The target is a Tol-pal system-associated acyl-CoA thioesterase from a Gammaproteobacteria bacterium. The site combines a helix near its C terminus with a strand and neighboring loops, where greasy side chains lie among positively charged ones.

Target sequence: MTEFIFPVRVYYEDTDVAGIVYHANYLRFFERGRTEWLRELGVDQTVLIDQGLAFAVTKINIDYIKPARFNDLLEVVTVIDSSKRASLIFKQVIRDKNRQDHIYSKAEVKAACIDMKTLKPKALPKQLLKEIICER

Starting design, an 82-residue minibinder: GRLDADRLIDGLFDRFYDRFFDLQDRNGGRLSRRDARDLERDMDRAIDDLLREARREGNRFAEYMLRRFRASLHEFVRLFVN

Predicted complex (target, then binder):
């Protein structure tokens, strides 16, 4: 499966007083990577909302490996690890843009496609699965 | 041309979709080697029929899209083989 790469610059708002990225903000960086991946496929969240659907994260496993600091230029790398009828599992890495073996954090994220009215699982849109299969 | 590559791909995807997920559901989120081969063979036959028609009509774009879809579909199915 093709890697999707989204760049993130660490700003002061992302850090604590020591200039180190606050651990919760890695989740926001990962979320941006998934959002922009979806946008690249032409099936962004506004299209899903028009269909009465949303993705909800149901599980995150995250490793904090090395601290990122103010003004670091990061890459959020996103790969689909598996797909089920109503869910996707992503594997994601945050690494230094200029030292790609320098890993700050890794995550595995399960996202379920849900009906916005009932909040129950609903099958992934066929168009999204077609785009995932045909990735470019 | 007579062929619409997007319409052809949509039709092939519809044939693939339910069968793939039904097989995956029966095997705990994965596919047996036999089910994967059978699925790929059946899809390849459908794709080969459309490739012959695209060639007969000189529709090079549809030919390209069909071959690309076949390759992508095989790669996708392989992710789930035991």
């Amino acid at each position: 499966m093709t890697e999707f790469i989204f760049p993130v610059r660490v700003y002061y708002e992302d850090t604590d007083v020591a200039g180190i990225v606050y651990h919760a903000n890695y989740l926001r960086f990962f979320e941006r990577g998934r959002t922009e991946w979806l946008r690249e496929l032409g099936v962004d969240q506004t299209v899903l909302i028009d269909q009465g659907l949303a993705f909800a994260v149901t599980k995150i496993n995250i490793d904090y490996i090395k601290p990122a600091r103010f003004n670091d230029l990061l890459e959020v790398v996103t790969v689909i690890d598996s797909s089920k009828r109503a869910s996707l599992i992503f594997k994601q890495v945050i690494r230094d843009k200029n030292r790609q073996d320098h890993i700050y954090s890794k995550a595995e994220v399960k996202a379920a496609c849900i009906d916005m009215k009932t909040l129950k699982p609903k099958a992934l849109p066929k168009q999204l699965l077609k785009e995932i299969i045909c990735e470019r | 041309g007579r062929l619409d590559a997007d319409r052809l791909i949509d039709g092939l995807f519809d044939r693939f979709y339910d069968r793939f997920f039904d097989l995956q559901d029966r095997n705990g989120g994965r596919l047996s080697r036999r089910d994967a081969r059978d699925l790929e063979r059946d899809m390849d036959r459908a794709i080969d029929d459309l490739l012959r028609e695209a060639r007969r009509e000189g529709n090079r774009f549809a030919e390209y899209m069909l071959r690309r879809f076949r390759a992508s579909l095989h790669e996708f199915v392989r992710l789930f083989v035991n």

The binder's first and third helices face the site. Its aromatic residues rest on the target's Leu129, Ile133 and their neighbors, while aspartates pair with the target's Arg85, Lys126 and Lys130. However plausible they look, all structures and binding effects here are computed, not measured.

## Trial 1: position 17

Is tyrosine 17 to serine a gain, a loss or neutral? A large predicted loss against the starting design. The binder's Tyr17, on the first helix, lies against the target's Lys126 and Leu129. With serine, no reliable binding arrangement emerges, perhaps because this version of the interface needs the ring's bulk.

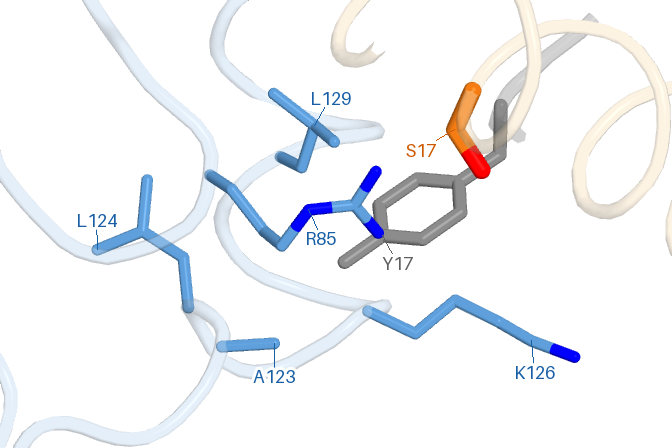
Tyrosine 17 to serine near the target's Lys126 and Leu129, with the old side chain gray, the new one orange and target residues blue. In every panel, a dashed line is a polar contact in that particular model; only those that persist from model to model count as bonds in the text.

## Trial 2: positions 10, 13, 79 and 80

Do aspartate 10 to asparagine, phenylalanine 13 to isoleucine, leucine 79 to valine and phenylalanine 80 to leucine together improve binding? No, predicted binding is far worse, and the placement becomes uncertain. The changes remove the charge paired with the target's Lys130 and shrink side chains covering its helix, Met1, Ser82 and Ser83. None can be blamed individually.

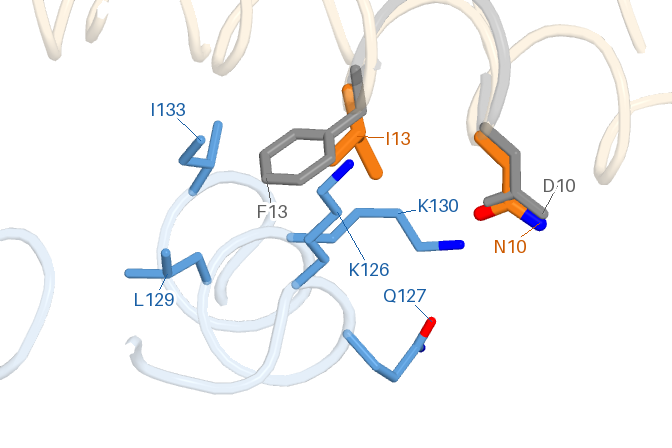
Phenylalanine 13 to isoleucine and aspartate 10 to asparagine, overlaid on the earlier pose near the target's Lys126, Lys130 and Ile133.

## Trial 3: position 69

Is phenylalanine 69 to arginine worth making? Probably not, as binding is predicted to fall steeply. The binder's Phe69, on the third helix, sits against the target's Cys134. The variant finds no dependable pose, which suggests that a flexible, charged side chain is a poor substitute at this nonpolar contact.

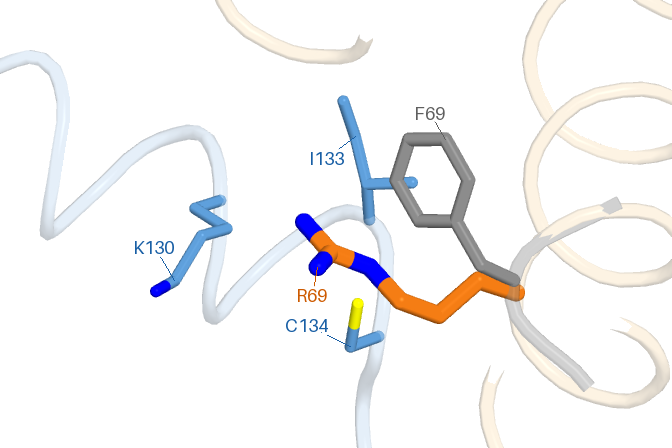
Phenylalanine 69 to arginine, overlaid on the earlier pose near the target's Ile133 and Cys134.

## Trial 4: position 17

What is the predicted effect of tyrosine 17 to phenylalanine? Negative. The ring that meets the target's Lys126 and Leu129 survives, yet the pose becomes unreliable. Only the hydroxyl is missing, so it presumably contributes something, although the starting contacts do not show what.

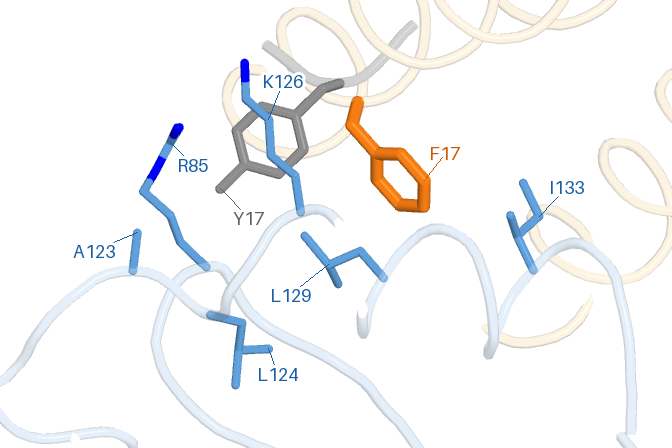
Tyrosine 17 to phenylalanine near the target's Leu124, Lys126 and Leu129.

## Trial 5: position 80

Does phenylalanine 80 to glutamate hurt binding? No, it is predicted to help, and this variant becomes the current lead. Near the end of the third helix, Phe80 simply rests on the target's Ser82 and Ser83. Glutamate hydrogen-bonds to Ser82 and to the backbone of Ser83, so it seems better matched to this polar strand.

Elsewhere, the binder's Tyr17 gains a hydrogen bond to the backbone of the target's Leu124, and the backbone of its Gly29 gains one to the target's Lys84. Its Asp18 loses a salt bridge to the target's Arg85.

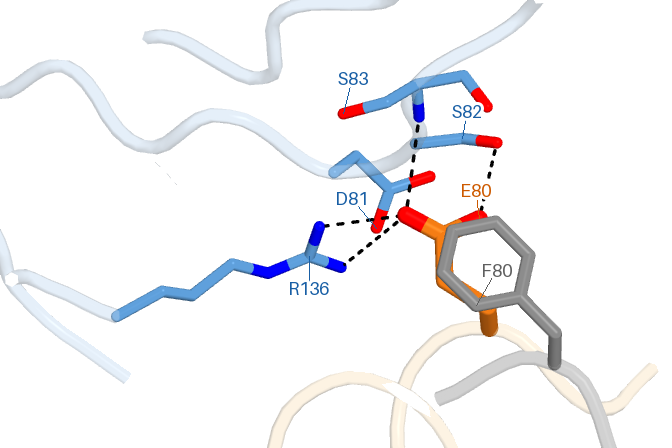
Phenylalanine 80 to glutamate near the target's Ser82 and Ser83.

## Trial 6: position 13

Does phenylalanine 13 to asparagine count as a gain, a loss or neither? A heavy loss in predicted binding, with no convincing pose. The binder's Phe13 spans the target's Lys126, Leu129, Lys130 and Ile133. A short polar amide probably cannot cover this surface, which includes the lysines' hydrocarbon stems.

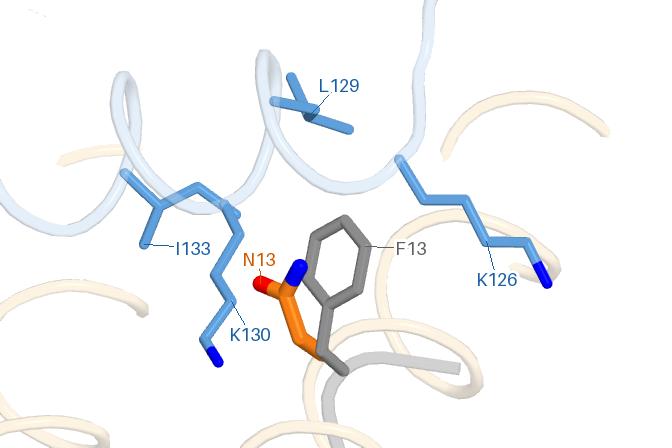
Phenylalanine 13 to asparagine, overlaid on the earlier pose near the target's Lys126, Leu129, Lys130 and Ile133.

## Trial 7: position 75

Does glutamate 75 to glycine improve binding? No, it is predicted to be roughly neutral, and the current lead stays. The binder's Glu75, on the third helix, only grazes the target's Met1 and Arg136. Glycine makes no lasting contact, but there is apparently little to lose.

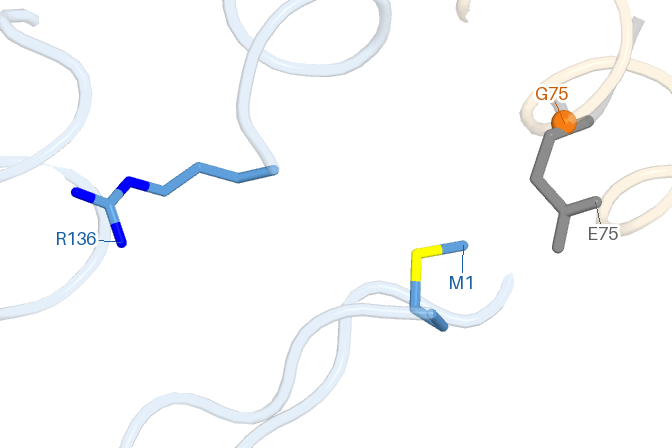
Glutamate 75 to glycine near the target's Met1 and Arg136.

## Trial 8: positions 10, 17, 21 and 76

Is it worth combining aspartate 10 to proline, tyrosine 17 to glutamate, phenylalanine 21 to lysine and phenylalanine 76 to tryptophan? Probably not: a sharp drop in binding is predicted, and the binder has no settled position. Proline can disrupt a helix and cannot pair with the target's Lys130. Two rings on the target's Leu129 give way to charges, while tryptophan may crowd its Ile132 and Ile133. Any of these could contribute.

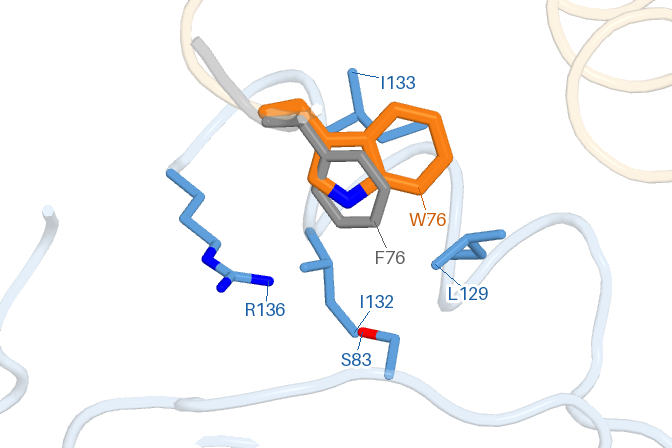
Phenylalanine 76 to tryptophan, overlaid on the earlier pose near the target's Leu129, Ile132 and Ile133.

## Trial 9: position 79

What does leucine 79 to serine do to predicted binding? The effect is positive, and the change joins Glu80 in the current lead. The binder's Leu79, on the third helix, touches the target's Met1. Serine keeps that contact and adds a hydrogen bond to the target's Arg136, suggesting that a small polar group suits this edge.

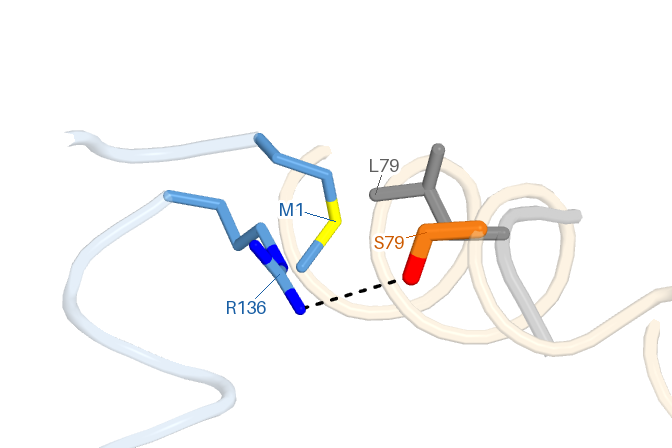
Leucine 79 to serine near the target's Met1 and Arg136.

## Trial 10: position 72

Does serine 72 to lysine hurt binding? Yes, predicted binding suffers badly. The binder's Ser72, on the third helix, touches the target's Ile133. Lysine keeps that contact and forms a salt bridge with the target's Glu135, but the pose shifts. Despite some new contacts, the binder's Phe21 leaves the target's Lys84 and Arg85, and its Asp22 also loses Arg85. In this setting, accommodating lysine seems to cost more than it returns.

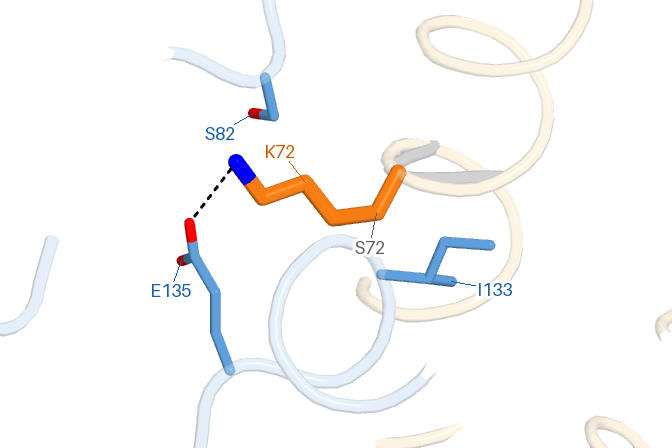
Serine 72 to lysine near the target's Ile133 and Glu135, with the old binder overlaid on the new pose.

## Trial 11: position 17

On the current lead, is tyrosine 17 to phenylalanine a gain, a loss or neutral? A predicted loss. The ring stays on the target's Leu129 and trades its Lys126 for Ile133, but the hydrogen bond to the target's Leu124 backbone disappears. When position 17 holds a ring, the hydroxyl appears to help anchor it.

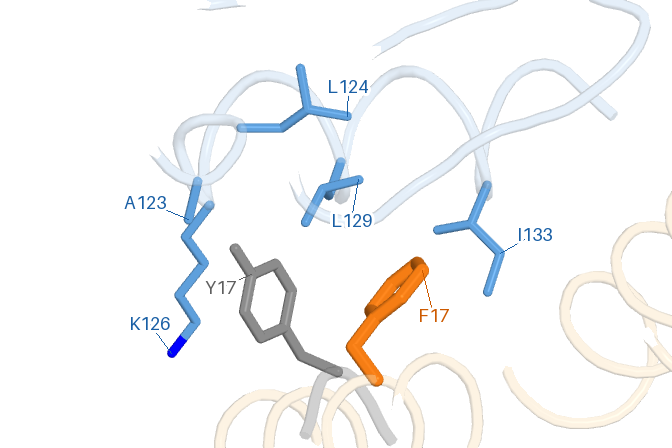
Tyrosine 17 to phenylalanine near the target's Leu124, Leu129 and Ile133.

## Trial 12: positions 13, 17, 61 and 72

Do phenylalanine 13 to isoleucine, tyrosine 17 to serine, phenylalanine 61 to glutamate and serine 72 to lysine together improve binding? Yes, a gain is predicted, and all four enter the current lead.

The binder's Ile13 keeps the target's Lys126 and Lys130 but gives up Leu129 and Ile133. Its Ser17 touches only the target's Lys126, and its Ile9 now reaches the target's Lys130. The binder's Lys72 lies on the target's Ile133 and Cys134 and pairs with Glu135. Position 61, on the third helix, has no stable target contact before or after.

Ser17 and Lys72 each do badly alone in earlier designs. Perhaps smaller residues on the first helix let the binder settle in a way that accommodates lysine, but no single change can take the credit.

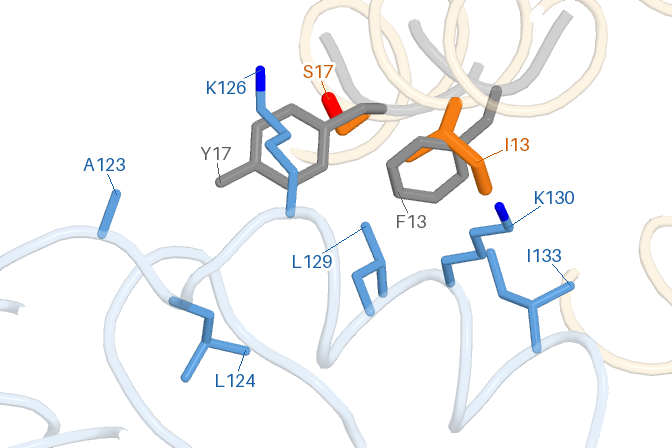
Phenylalanine 13 to isoleucine and tyrosine 17 to serine near the target's Lys126, Leu129 and Lys130.

## Trial 13: positions 21, 24, 29 and 80

Are phenylalanine 21 to aspartate, glutamine 24 to tyrosine, glycine 29 to tyrosine and glutamate 80 to serine worth making together? Probably not, since predicted binding falls a long way and no trustworthy pose remains. All four positions contact the target's stretch from Ser82 to Arg85, with Phe21 also covering the target's Leu129. Disturbing that packing and several hydrogen bonds at once likely loosens this side, though the individual effects cannot be separated.

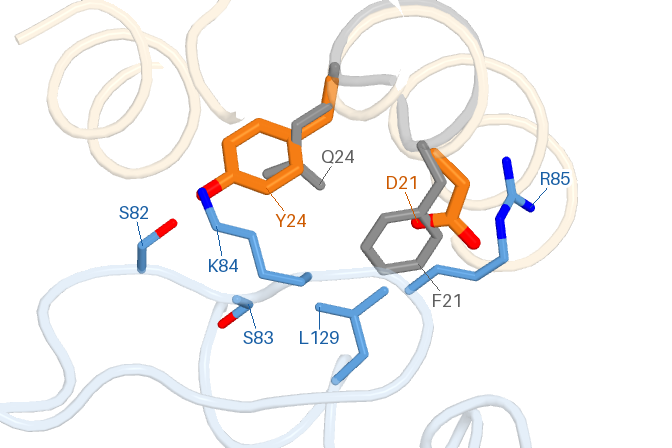
Glutamine 24 to tyrosine and phenylalanine 21 to aspartate, overlaid on the earlier pose near the target's Ser83, Lys84 and Arg85.

## Trial 14: position 21

How does phenylalanine 21 to tyrosine affect predicted binding? Neutrally, so the current lead stands. Either ring on the first helix contacts the target's Lys84, Arg85 and Leu129, and the hydroxyl adds no hydrogen bond to the target. The binder's Ile13 and Ser17 slip off the target's Lys126 without evident cost.

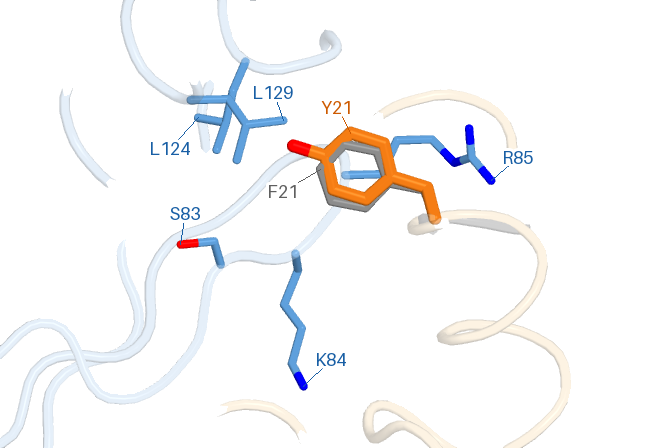
Phenylalanine 21 to tyrosine near the target's Lys84, Arg85 and Leu129.

## Trial 15: position 22

Does aspartate 22 to glutamate hurt binding? No, it is essentially neutral in the prediction and is not kept. The longer acid on the first helix merely brushes the target's Arg85, losing aspartate's salt bridge, and the binder's Arg30 parts from the target's Asp81. New contacts from the binder's Phe76, Ser79 and Glu80 to the target's Arg136 may compensate.

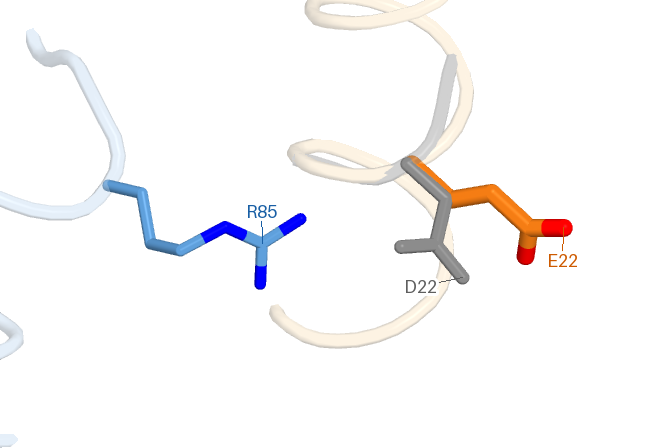
Aspartate 22 to glutamate near the target's Arg85.

## Trial 16: position 29

Is glycine 29 to alanine a gain, a loss or neutral? Predicted to be neutral, leaving the current lead in place. This binder loop residue hydrogen-bonds to the target's Lys84 through its backbone. Alanine preserves the bond, so an extra methyl group appears to fit.

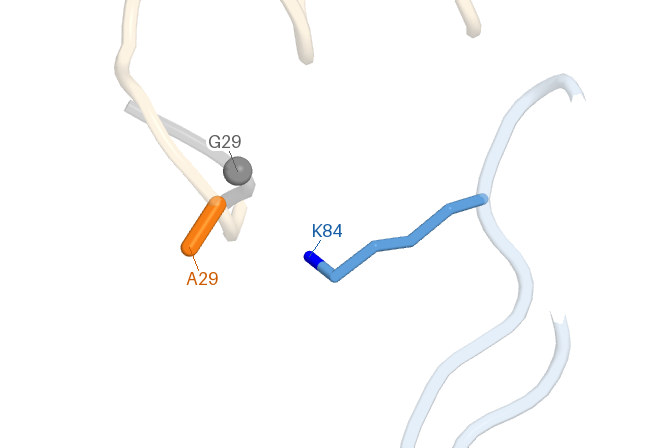
Glycine 29 to alanine near the target's Lys84.

## Trial 17: position 50

Does leucine 50 to aspartate improve binding? No, predicted binding is about the same, and the change is not retained. This position is on the binder's second helix, where neither side chain consistently reaches the target. That probably explains why so different a residue matters so little.

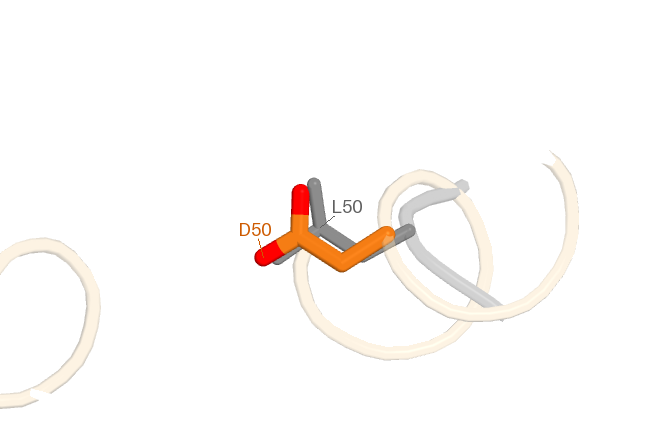
Leucine 50 to aspartate, with no target residue close enough to draw.

## Trial 18: position 78

Is arginine 78 to glutamine worth making? Not for binding, as little difference is expected, and the current lead is unchanged. Although position 78 lies on the third helix, neither residue holds a contact with the target, so no direct interaction is lost with the charge.

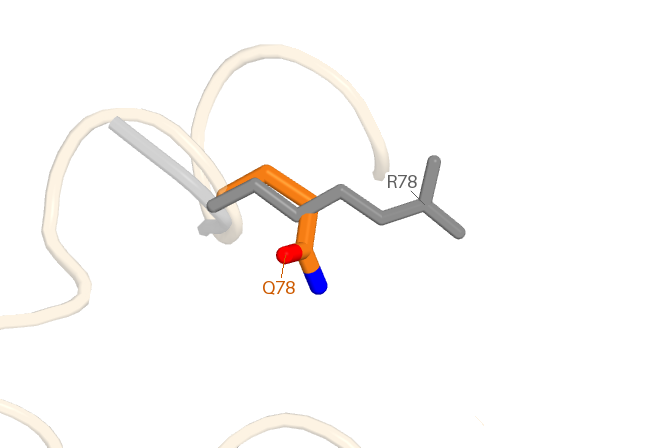
Arginine 78 to glutamine, with no target residue near enough to show.

## What this target wants

The best design comes from trial 12 and carries Ile13, Ser17, Glu61, Lys72, Ser79 and Glu80. It is predicted to bind far better than the start, with a confidently modelled interface.

Final design: GRLDADRLIDGLIDRFSDRFFDLQDRNGGRLSRRDARDLERDMDRAIDDLLREARREGNREAEYMLRRFRAKLHEFVRSEVN

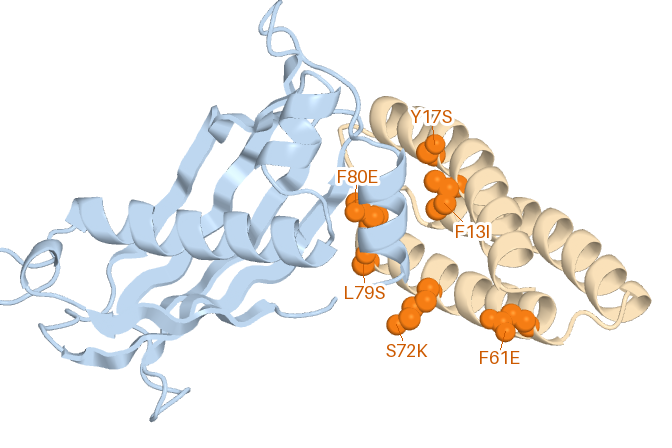
The final complex, with the target pale blue, the binder pale orange and side chains that differ from the start as orange spheres.

The predictions favor nonpolar cover for the target's helix. The binder's Phe16, Leu73 and Phe76 meet the target's Ile133, and its Phe69 meets the target's Cys134. At binder position 21, either phenylalanine or tyrosine spans the target's Lys84, Arg85 and Leu129.

Around this core, they favor polar partners: glutamate at binder position 80 for the target's Ser82 and Ser83, and serine over leucine at position 79. The binder's Gln24 and the backbone of a small residue at 29 add hydrogen bonds to the target's Ser83 and Lys84. Its aspartates at 10, 14, 22 and 25 pair with the target's Lys130, Lys126 and Arg85, though the bridge from 22 appears replaceable. Binder positions 50, 75 and 78 seem to matter little.

The predictions argue against arginine at binder position 69, asparagine at 13 and phenylalanine in place of Tyr17. They also discourage introducing Ser17 or Lys72 alone: these are favored only as a set with Ile13 and Glu61.